A phenylalanine on one of the target's strands, flanked by two tryptophans, marked the site addressed by two helices of a 68-residue minibinder. The target was a ribonuclease H-like domain-containing protein from Alphaproteobacteria. All structures and binding outcomes here were computed, and none came from an assay.

Target sequence: MPAPQPGDLFYDIEGDPHYEGGLEYLHGVWFDGQFKAFWAHDHGAEARALADLLEFFRQRLAACPEARIYHYAPYEITALRRLTAQYGIGEAFLDRLLRCLSSEHLAQIAA

Starting binder: MSEEFEKITEKMKKAMEEIYDERVEKYGLSGEAKLRLGLQLFNIAMDILKLIYEVLKAKEKEEKEAAQ

Predicted structure:
């Protein structure tokens, strides 16, 4: 794993493929000894959870520009791309994170 | 349902954060050791919340079927 940074965080997402149209019902974050959850029990809440999550990422990277977001698998990134496109929320931010900053800010957790 | 999720999430959050703080202090953890501990607790937290979601969804389905 790379050298630790103060703002480093873990990210994971849980989805329910049996919910009508699929539902990403939980975004979880671990940051500096703290756990935070963004719940979505229906599609209306899915958009709000996404917006809140992306704003949280924005604030964490602003506070610690060298922080990394560790994710478990490609699925989390695929889900975020799908959700941002579906709801029209945070596409530009996510695109910058993935295209311009990925090697500096996004790291996959080694198994 | 929303209120129950929030209460359970808050209790779980506080428990995991307390364990983290106690282990870091007790063993003087730094660097990679803190990240490894955090990752373990994070995975446990996500598994617990996933289970809670599944239980509550199962109860919701039972209630709908009983009301028919």
């Amino acid at each position: 794993m790379p050298a630790p940074q103060p703002g480093d965080l873990f990210y994971d997402i849980e989805g329910d493929p049996h919910y009508e149209g699929g539902l990403e019902y939980l975004h979880g974050v671990w940051f500096d000894g703290q756990f935070k959850a963004f719940w979505a029990h229906d599609h209306g809440a899915e958009a709000r959870a996404l917006a809140d999550l992306l704003e949280f990422f924005r604030q964490r990277l602003a506070a610690c520009p060298e922080a990394r977001i560790y994710h478990y698998a490609p699925y989390e990134i695929t889900a975020l791309r799908r959700l941002t496109a579906q709801y029209g929320i945070g596409e530009a931010f996510l695109d910058r994170l993935l295209r311009c900053l990925s090697s500096e800010h996004l790291a996959q957790i080694a198994a | 349902m929303s209120e129950e999720f929030e209460k359970i999430t808050e209790k779980m959050k506080k428990a995991m954060e307390e364990i983290y703080d106690e282990r870091v202090e007790k063993y003087g953890l730094s660097g990679e050791a803190k990240l490894r501990l955090g990752l373990q607790l994070f995975n446990i937290a996500m598994d617990i919340l996933k289970l809670i979601y599944e239980v509550l969804k199962a109860k919701e389905k039972e209630e709908k079927e009983a009301a028919q």

Each mutant was built on and compared with the incumbent, the best design up to that point. All swaps were in the binder.

## Mutant 1

Tyr20Arg replaced a helix 1 ring lying against target Trp30 and Gly33, while Leu49Phe enlarged a helix 2 contact with target Leu26, Phe35 and Trp39. The mutant was predicted to bind worse. Phe49 kept the same partners, but Arg20 only hydrogen-bonded to the Gly33 backbone, and the binder shifted. Lost aromatic packing or crowding at position 49 may have been responsible.

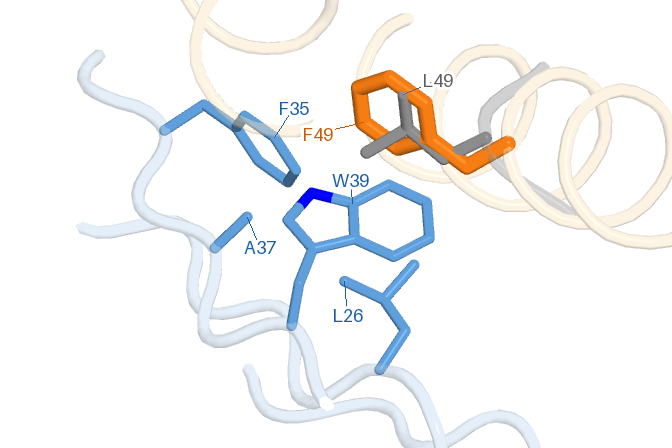
Leu49Phe beside target Leu26, Phe35 and Trp39, with the old side chain gray, the new one orange and target residues blue. The close-ups each come from a single predicted structure, whose polar contacts are dashed; some don't hold up in repeat predictions, and the text doesn't count them.

## Mutant 2

Tyr20Asn came with two helix 2 swaps, Gly38Met and Phe42Val. Gly38 had grazed target Phe10 and Trp30, whereas Phe42 touched both, along with Tyr11, Asp12, Gly28, Val29 and Phe35. The modelled interface deteriorated sharply. Met38 and Val42 reached only Phe10 and Trp30, and Asn20 only Trp30. Valine probably could not fill the space the ring had occupied, although that swap was not isolated.

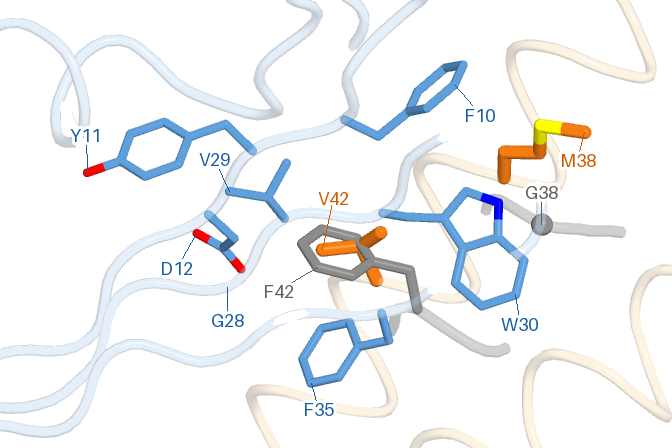
Phe42Val and Gly38Met near target Phe10, Trp30 and Phe35.

## Mutant 3

Phe5Tyr and Glu17Lys altered helix 1, where Phe5 met target Trp39 and His41, and Glu17 touched Gln34 and hydrogen-bonded to the Phe35 backbone. The pair was predicted to be tolerated, without gain. Tyr5 retained both partners, while Lys17 only brushed Gly33, suggesting that the hydrogen bond was dispensable.

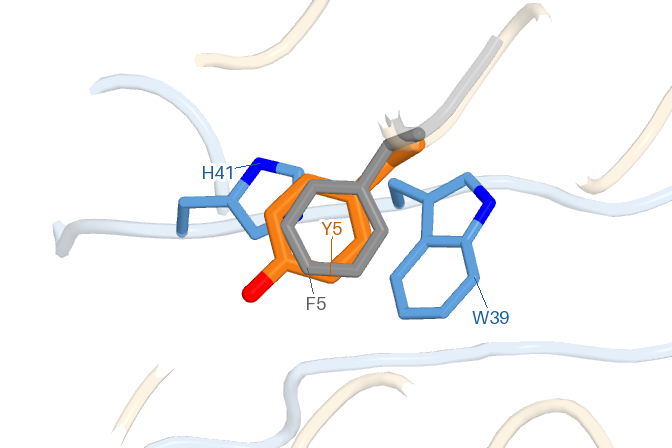
Phe5Tyr with target Trp39 and His41.

## Mutant 4

Met12Asn, Ala45Tyr and Leu49Met changed three residues touching target Phe35, the last also contacting Leu26 and Trp39. The predicted effect was negative. Tyr45 stayed against Phe35, but Asn12 had no stable partner and Met49 kept only Leu26. Thinner nonpolar cover over the aromatics was a plausible cause.

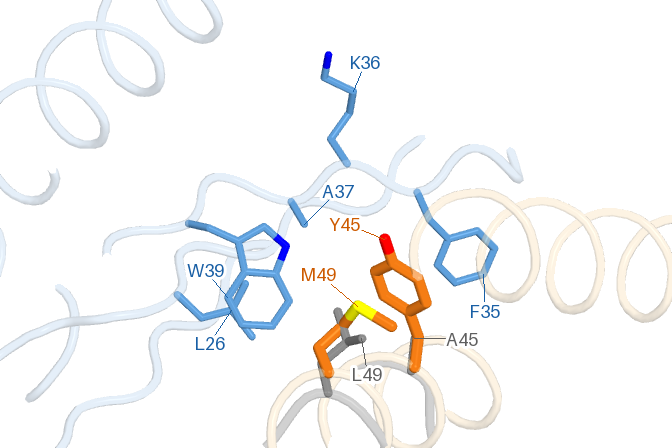
Leu49Met and Ala45Tyr near target Leu26, Phe35 and Trp39.

## Mutant 5

Gly38Leu added bulk at a marginal contact with target Phe10 and Trp30, and Leu41Ala shortened a side chain resting on Trp30. Predicted binding was essentially unchanged. Neither new residue held a contact, but the binder moved, bringing its Gln40 onto target Trp39 and its Leu51 onto Ile109, which may have compensated.

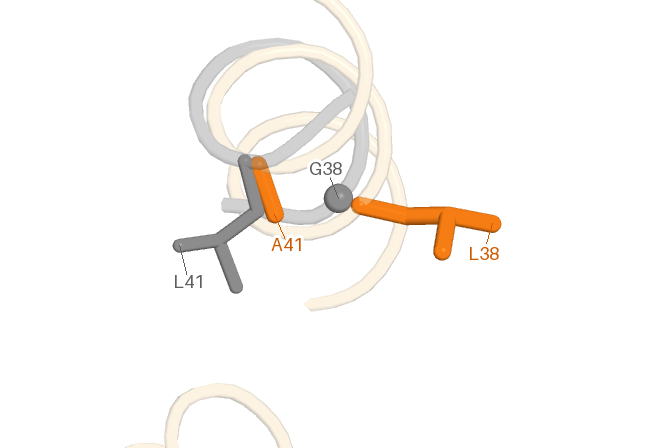
Leu41Ala and Gly38Leu, with the old binder overlaid on the new pose and no target residue near enough to draw.

## Mutant 6

Met16Arg, Gly31Ala and Leu39Met affected a helix 1 contact with target Trp30, a loop residue skimming Pro4, and a helix 2 contact with Phe10 and Ile109, respectively. This mutant was far inferior by the score. Ala31 settled against Pro4 and Met39 added target Met1, but Arg16 scarcely reached Trp30. Placing a charge at a nonpolar contact may have outweighed those additions.

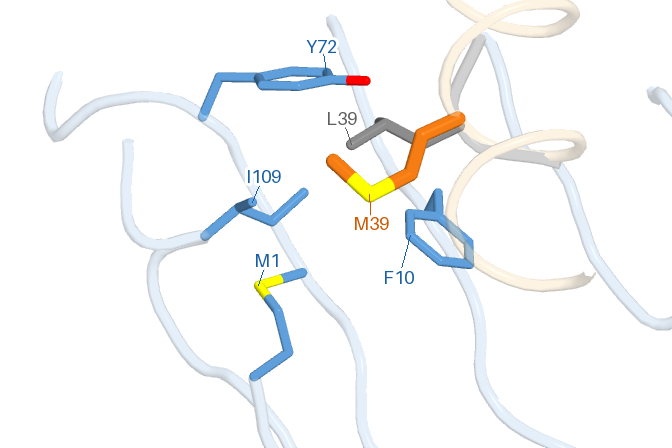
Leu39Met among target Met1, Phe10, Tyr72 and Ile109.

## Mutant 7

Leu35Arg and Ala45Leu both lay in helix 2. Leu35 had touched target Met1, Pro4 and Phe10, and Ala45 had touched target Phe35. The modelled interface improved, and this mutant became the incumbent. Arg35 preserved the packing and added a hydrogen bond to the Pro2 backbone, as its long stem and polar tip allow. Leu45 offered Phe35 more nonpolar surface. Either could have helped, as could the shifted pose, which brought binder Phe42 onto target Tyr72 and took binder Met12 off Phe35.

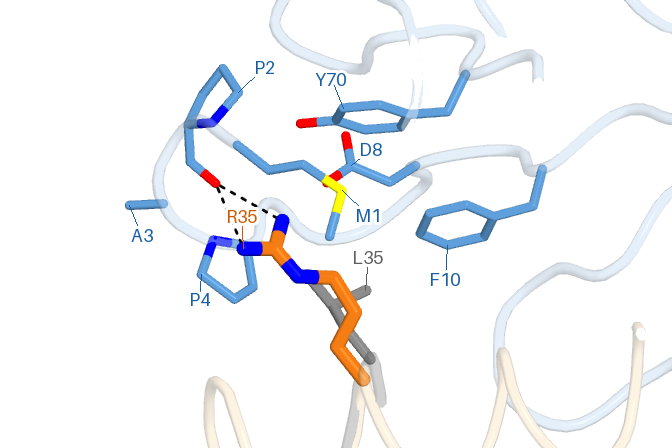
Leu35Arg beside target Met1, Pro2, Pro4 and Phe10.

## Mutant 8

Ser2Leu replaced a helix 1 contact with target Trp39, and Asn43Ser shortened a helix 2 residue hydrogen-bonded to Tyr72. The predicted effect was neutral. Leu2 lay against target His41, while Ser43 nearly lost Tyr72. Either both contacts mattered little or the changes cancelled.

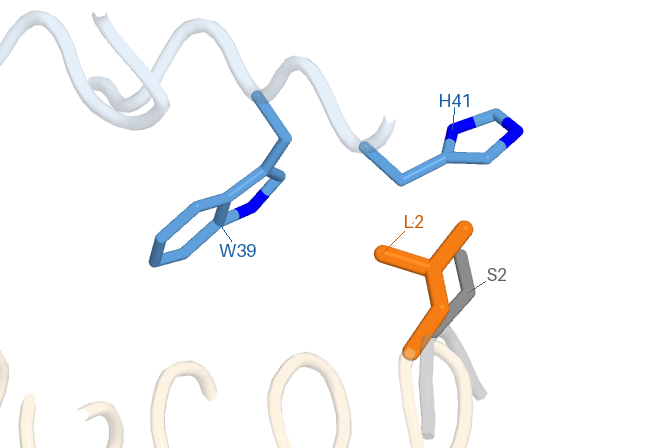
Ser2Leu near target Trp39 and His41.

## Mutant 9

Ser2Gly and Phe5Leu trimmed two residues that touched target Trp39. The mutant was level with the incumbent by the score. Gly2 lost contact, but Leu5 stayed on Trp39 and binder Thr9 hydrogen-bonded to it, so a ring at position 5 appeared unnecessary.

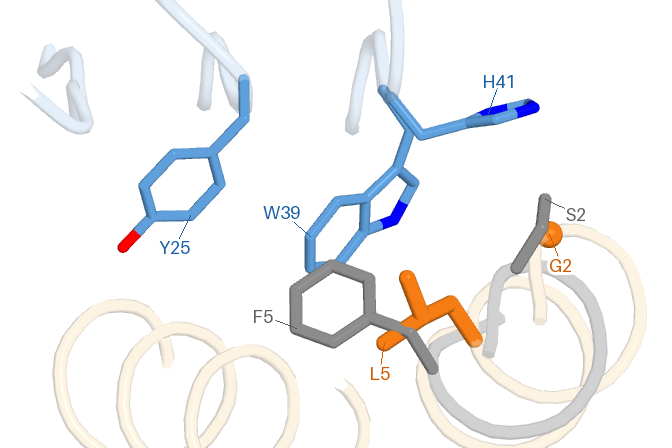
Phe5Leu and Ser2Gly near target Tyr25, Trp39 and His41.

## Mutant 10

Ser2Leu and Asn43Ser, at the contacts with target Trp39 and Tyr72, were joined by Leu39Phe, where leucine met Phe10 and Ile109. The combination was predicted to be damaging. Phe39 kept both partners and added Tyr72, while the other swaps behaved as in mutant 8. That comparison implicated Leu39Phe; the contacts did not reveal why, though the ring may have fitted poorly.

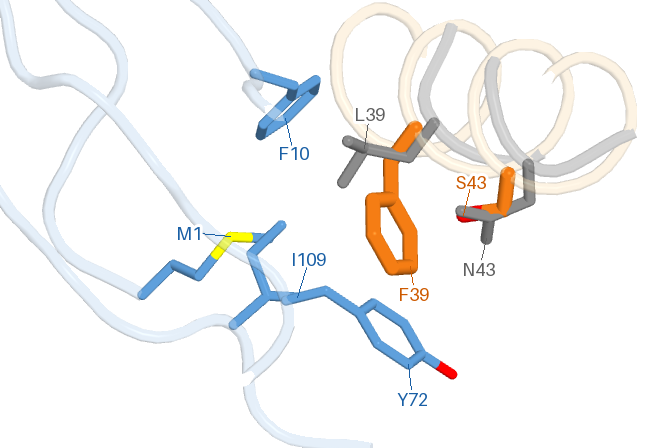
Leu39Phe and Asn43Ser near target Phe10, Tyr72 and Ile109.

## Mutant 11

Glu17Phe changed the residue contacting target Gln34 and the Phe35 backbone, and Arg35Glu reversed the charge beside target Met1, Pro2, Pro4 and Phe10. Binding was predicted to be much worse. Phe17 spread across target Trp30 and Gly33 to Phe35, while binder Tyr20 lost Trp30 and Gly33. Glu35 lost the Pro2 hydrogen bond and most packing. Displacement of Tyr20 and an acid near target Asp8 could both have contributed.

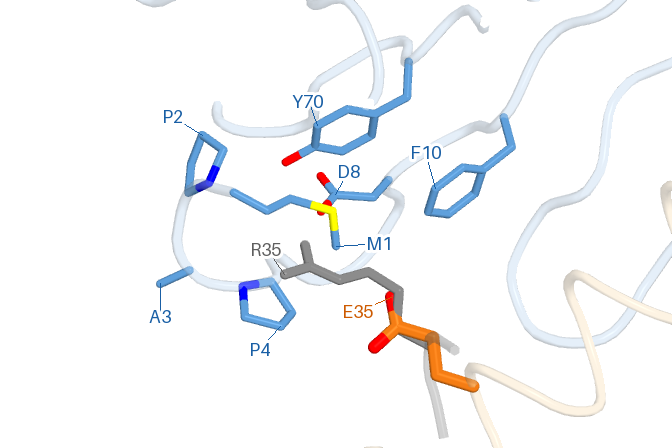
Arg35Glu near target Met1, Pro2, Asp8 and Phe10.

## Mutant 12

Ser2Phe and Glu6Val replaced neighbours of target Trp39, to which Glu6 was hydrogen-bonded. Tyr53Leu removed a helix 2 ring that touched target Tyr25 and hydrogen-bonded to Asp16. The modelled interface deteriorated. Phe2 covered target Trp39, Ala40 and His41, but Val6 and Leu53 kept only nonpolar contacts, and binder Leu49 left Leu26 and Phe35. These losses probably outweighed the added packing.

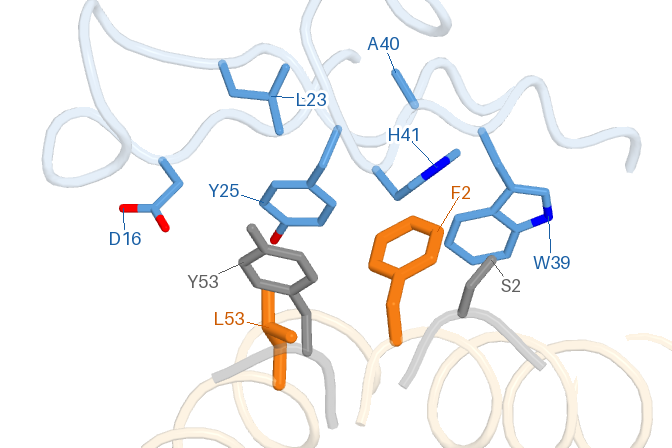
Ser2Phe and Tyr53Leu with target Asp16, Tyr25, Trp39 and His41.

## Mutant 13

Ser2Leu and Phe5Tyr, both at contacts with target Trp39, were combined with Glu17Lys, at the contact with Gln34 and the Phe35 backbone. The trio was predicted to be advantageous and was carried forward in the new incumbent. Leu2 bridged target Trp39 and His41, Tyr5 remained on Trp39, and Lys17 made only glancing contact. Binder Thr9 gained Phe35 and a hydrogen bond to Trp39, and Met16 gained Trp30. Each swap had appeared in a neutral mutant, so better seating of helix 1 may have depended on their combination or on the swaps from mutant 7.

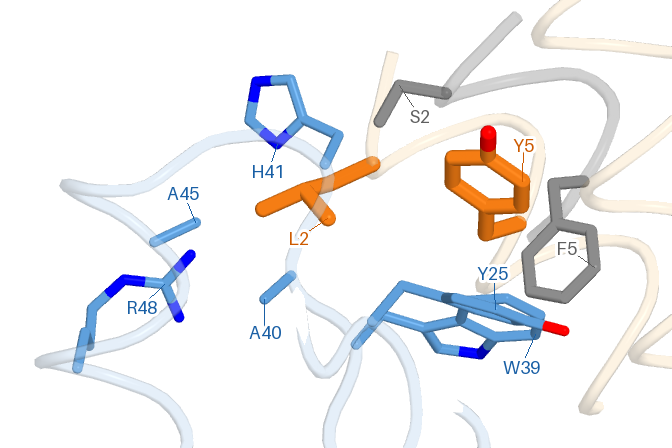
Ser2Leu and Phe5Tyr near target Tyr25, Trp39 and His41.

## Mutant 14

Leu2Gly, Arg35Glu and Leu45Ala altered contacts with target Trp39 and His41, the target's N-terminal loop and Phe10, and target Phe35, respectively. The result was inferior by the score. Gly2 hardly reached His41, and Ala45 still touched Phe35. Glu35 met Met1, Phe10 and Ile109 but again lacked the Pro2 hydrogen bond, which its carboxylate could not donate. That loss and the smaller side chains were plausible causes.

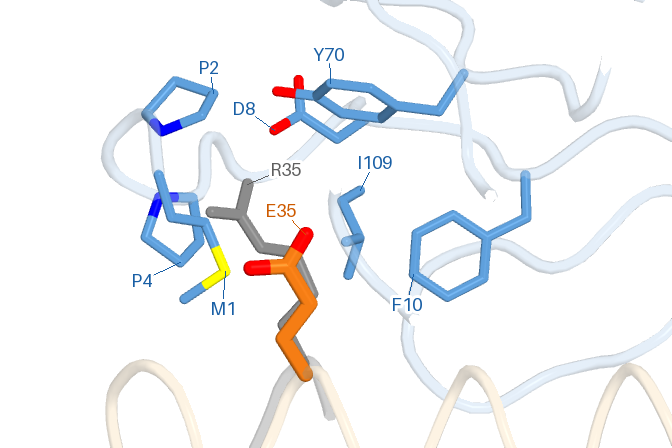
Arg35Glu with target Met1, Pro2, Phe10 and Ile109.

## Mutant 15

Glu32Phe changed a helix 2 residue barely reaching target Met1 and Pro4, while Arg35Met and Tyr53Leu removed the hydrogen-bond donors to target Pro2 and Asp16. The mutant was predicted to bind worse. It adopted a different pose, with none of the new residues in steady contact. The two hydrogen bonds may have helped position the ends of helix 2.

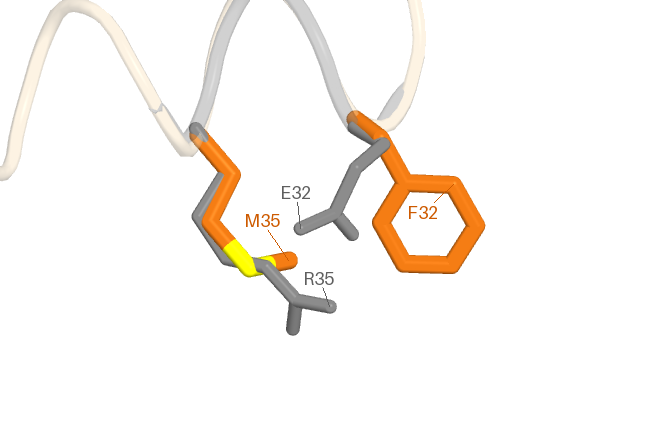
Arg35Met and Glu32Phe, with the old binder overlaid on the new pose and no target residue within drawing range.

## Mutant 16

Leu45Tyr enlarged the contact with target Phe35, and Tyr53Ile replaced the partner of target Asp16 and Tyr25. The predicted effect was strongly negative. Tyr45 still met Phe35, and Ile53 touched Tyr25 and Trp39 but lost Asp16. Binder Met16 and Leu41 also left target Trp30. The missing hydroxyl at position 53 and excess bulk at 45 were both possible causes.

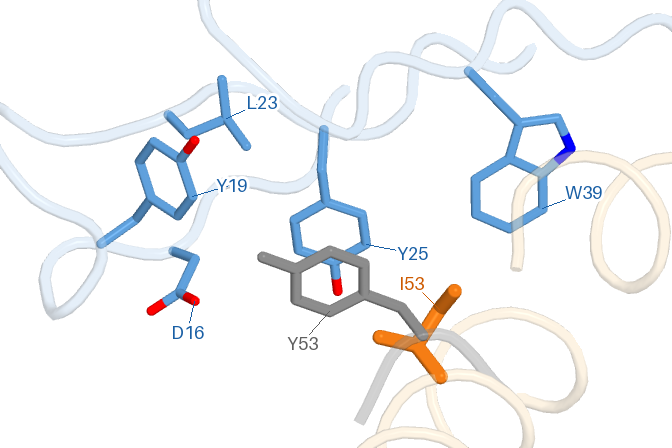
Tyr53Ile near target Asp16, Tyr25 and Trp39.

## What the predictions favor

The best design overall was mutant 13, carrying Ser2Leu, Phe5Tyr, Glu17Lys, Leu35Arg and Ala45Leu. It was predicted to bind better than the start, with a confidently modelled interface.

Final binder: MLEEYEKITEKMKKAMKEIYDERVEKYGLSGEAKRRLGLQLFNILMDILKLIYEVLKAKEKEEKEAAQ

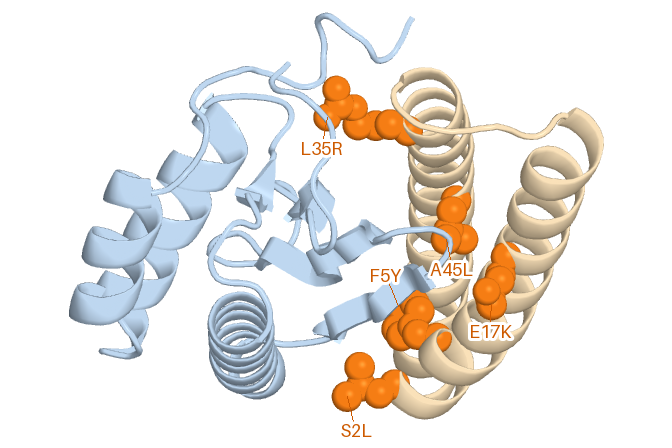
The final complex, with the target pale blue, the binder pale orange and side chains differing from the start as orange spheres.

Because swaps came in groups, most positional preferences remained inferences. The predictions favored a nonpolar core on helix 2: Phe42 across target Phe10, Trp30 and Phe35, the unvaried Met46 over Leu26 and Phe35, and leucines at 39, 45 and 49. On either side, they favored residues able both to pack and to donate a hydrogen bond, Arg35 to the target Pro2 backbone and Tyr53 to target Asp16. On helix 1, they favored Met16 and Tyr20 against target Trp30, and Leu2 and Tyr5 at Trp39 together with Lys17, although positions 2 and 5 tolerated smaller residues.

The changes to avoid, judging from the mutants predicted to be inferior, were a small residue at binder position 42, aromatic rings at 39, 45 or 49, arginine at 16, an acid at 35, and loss of the tyrosine at 20 or 53.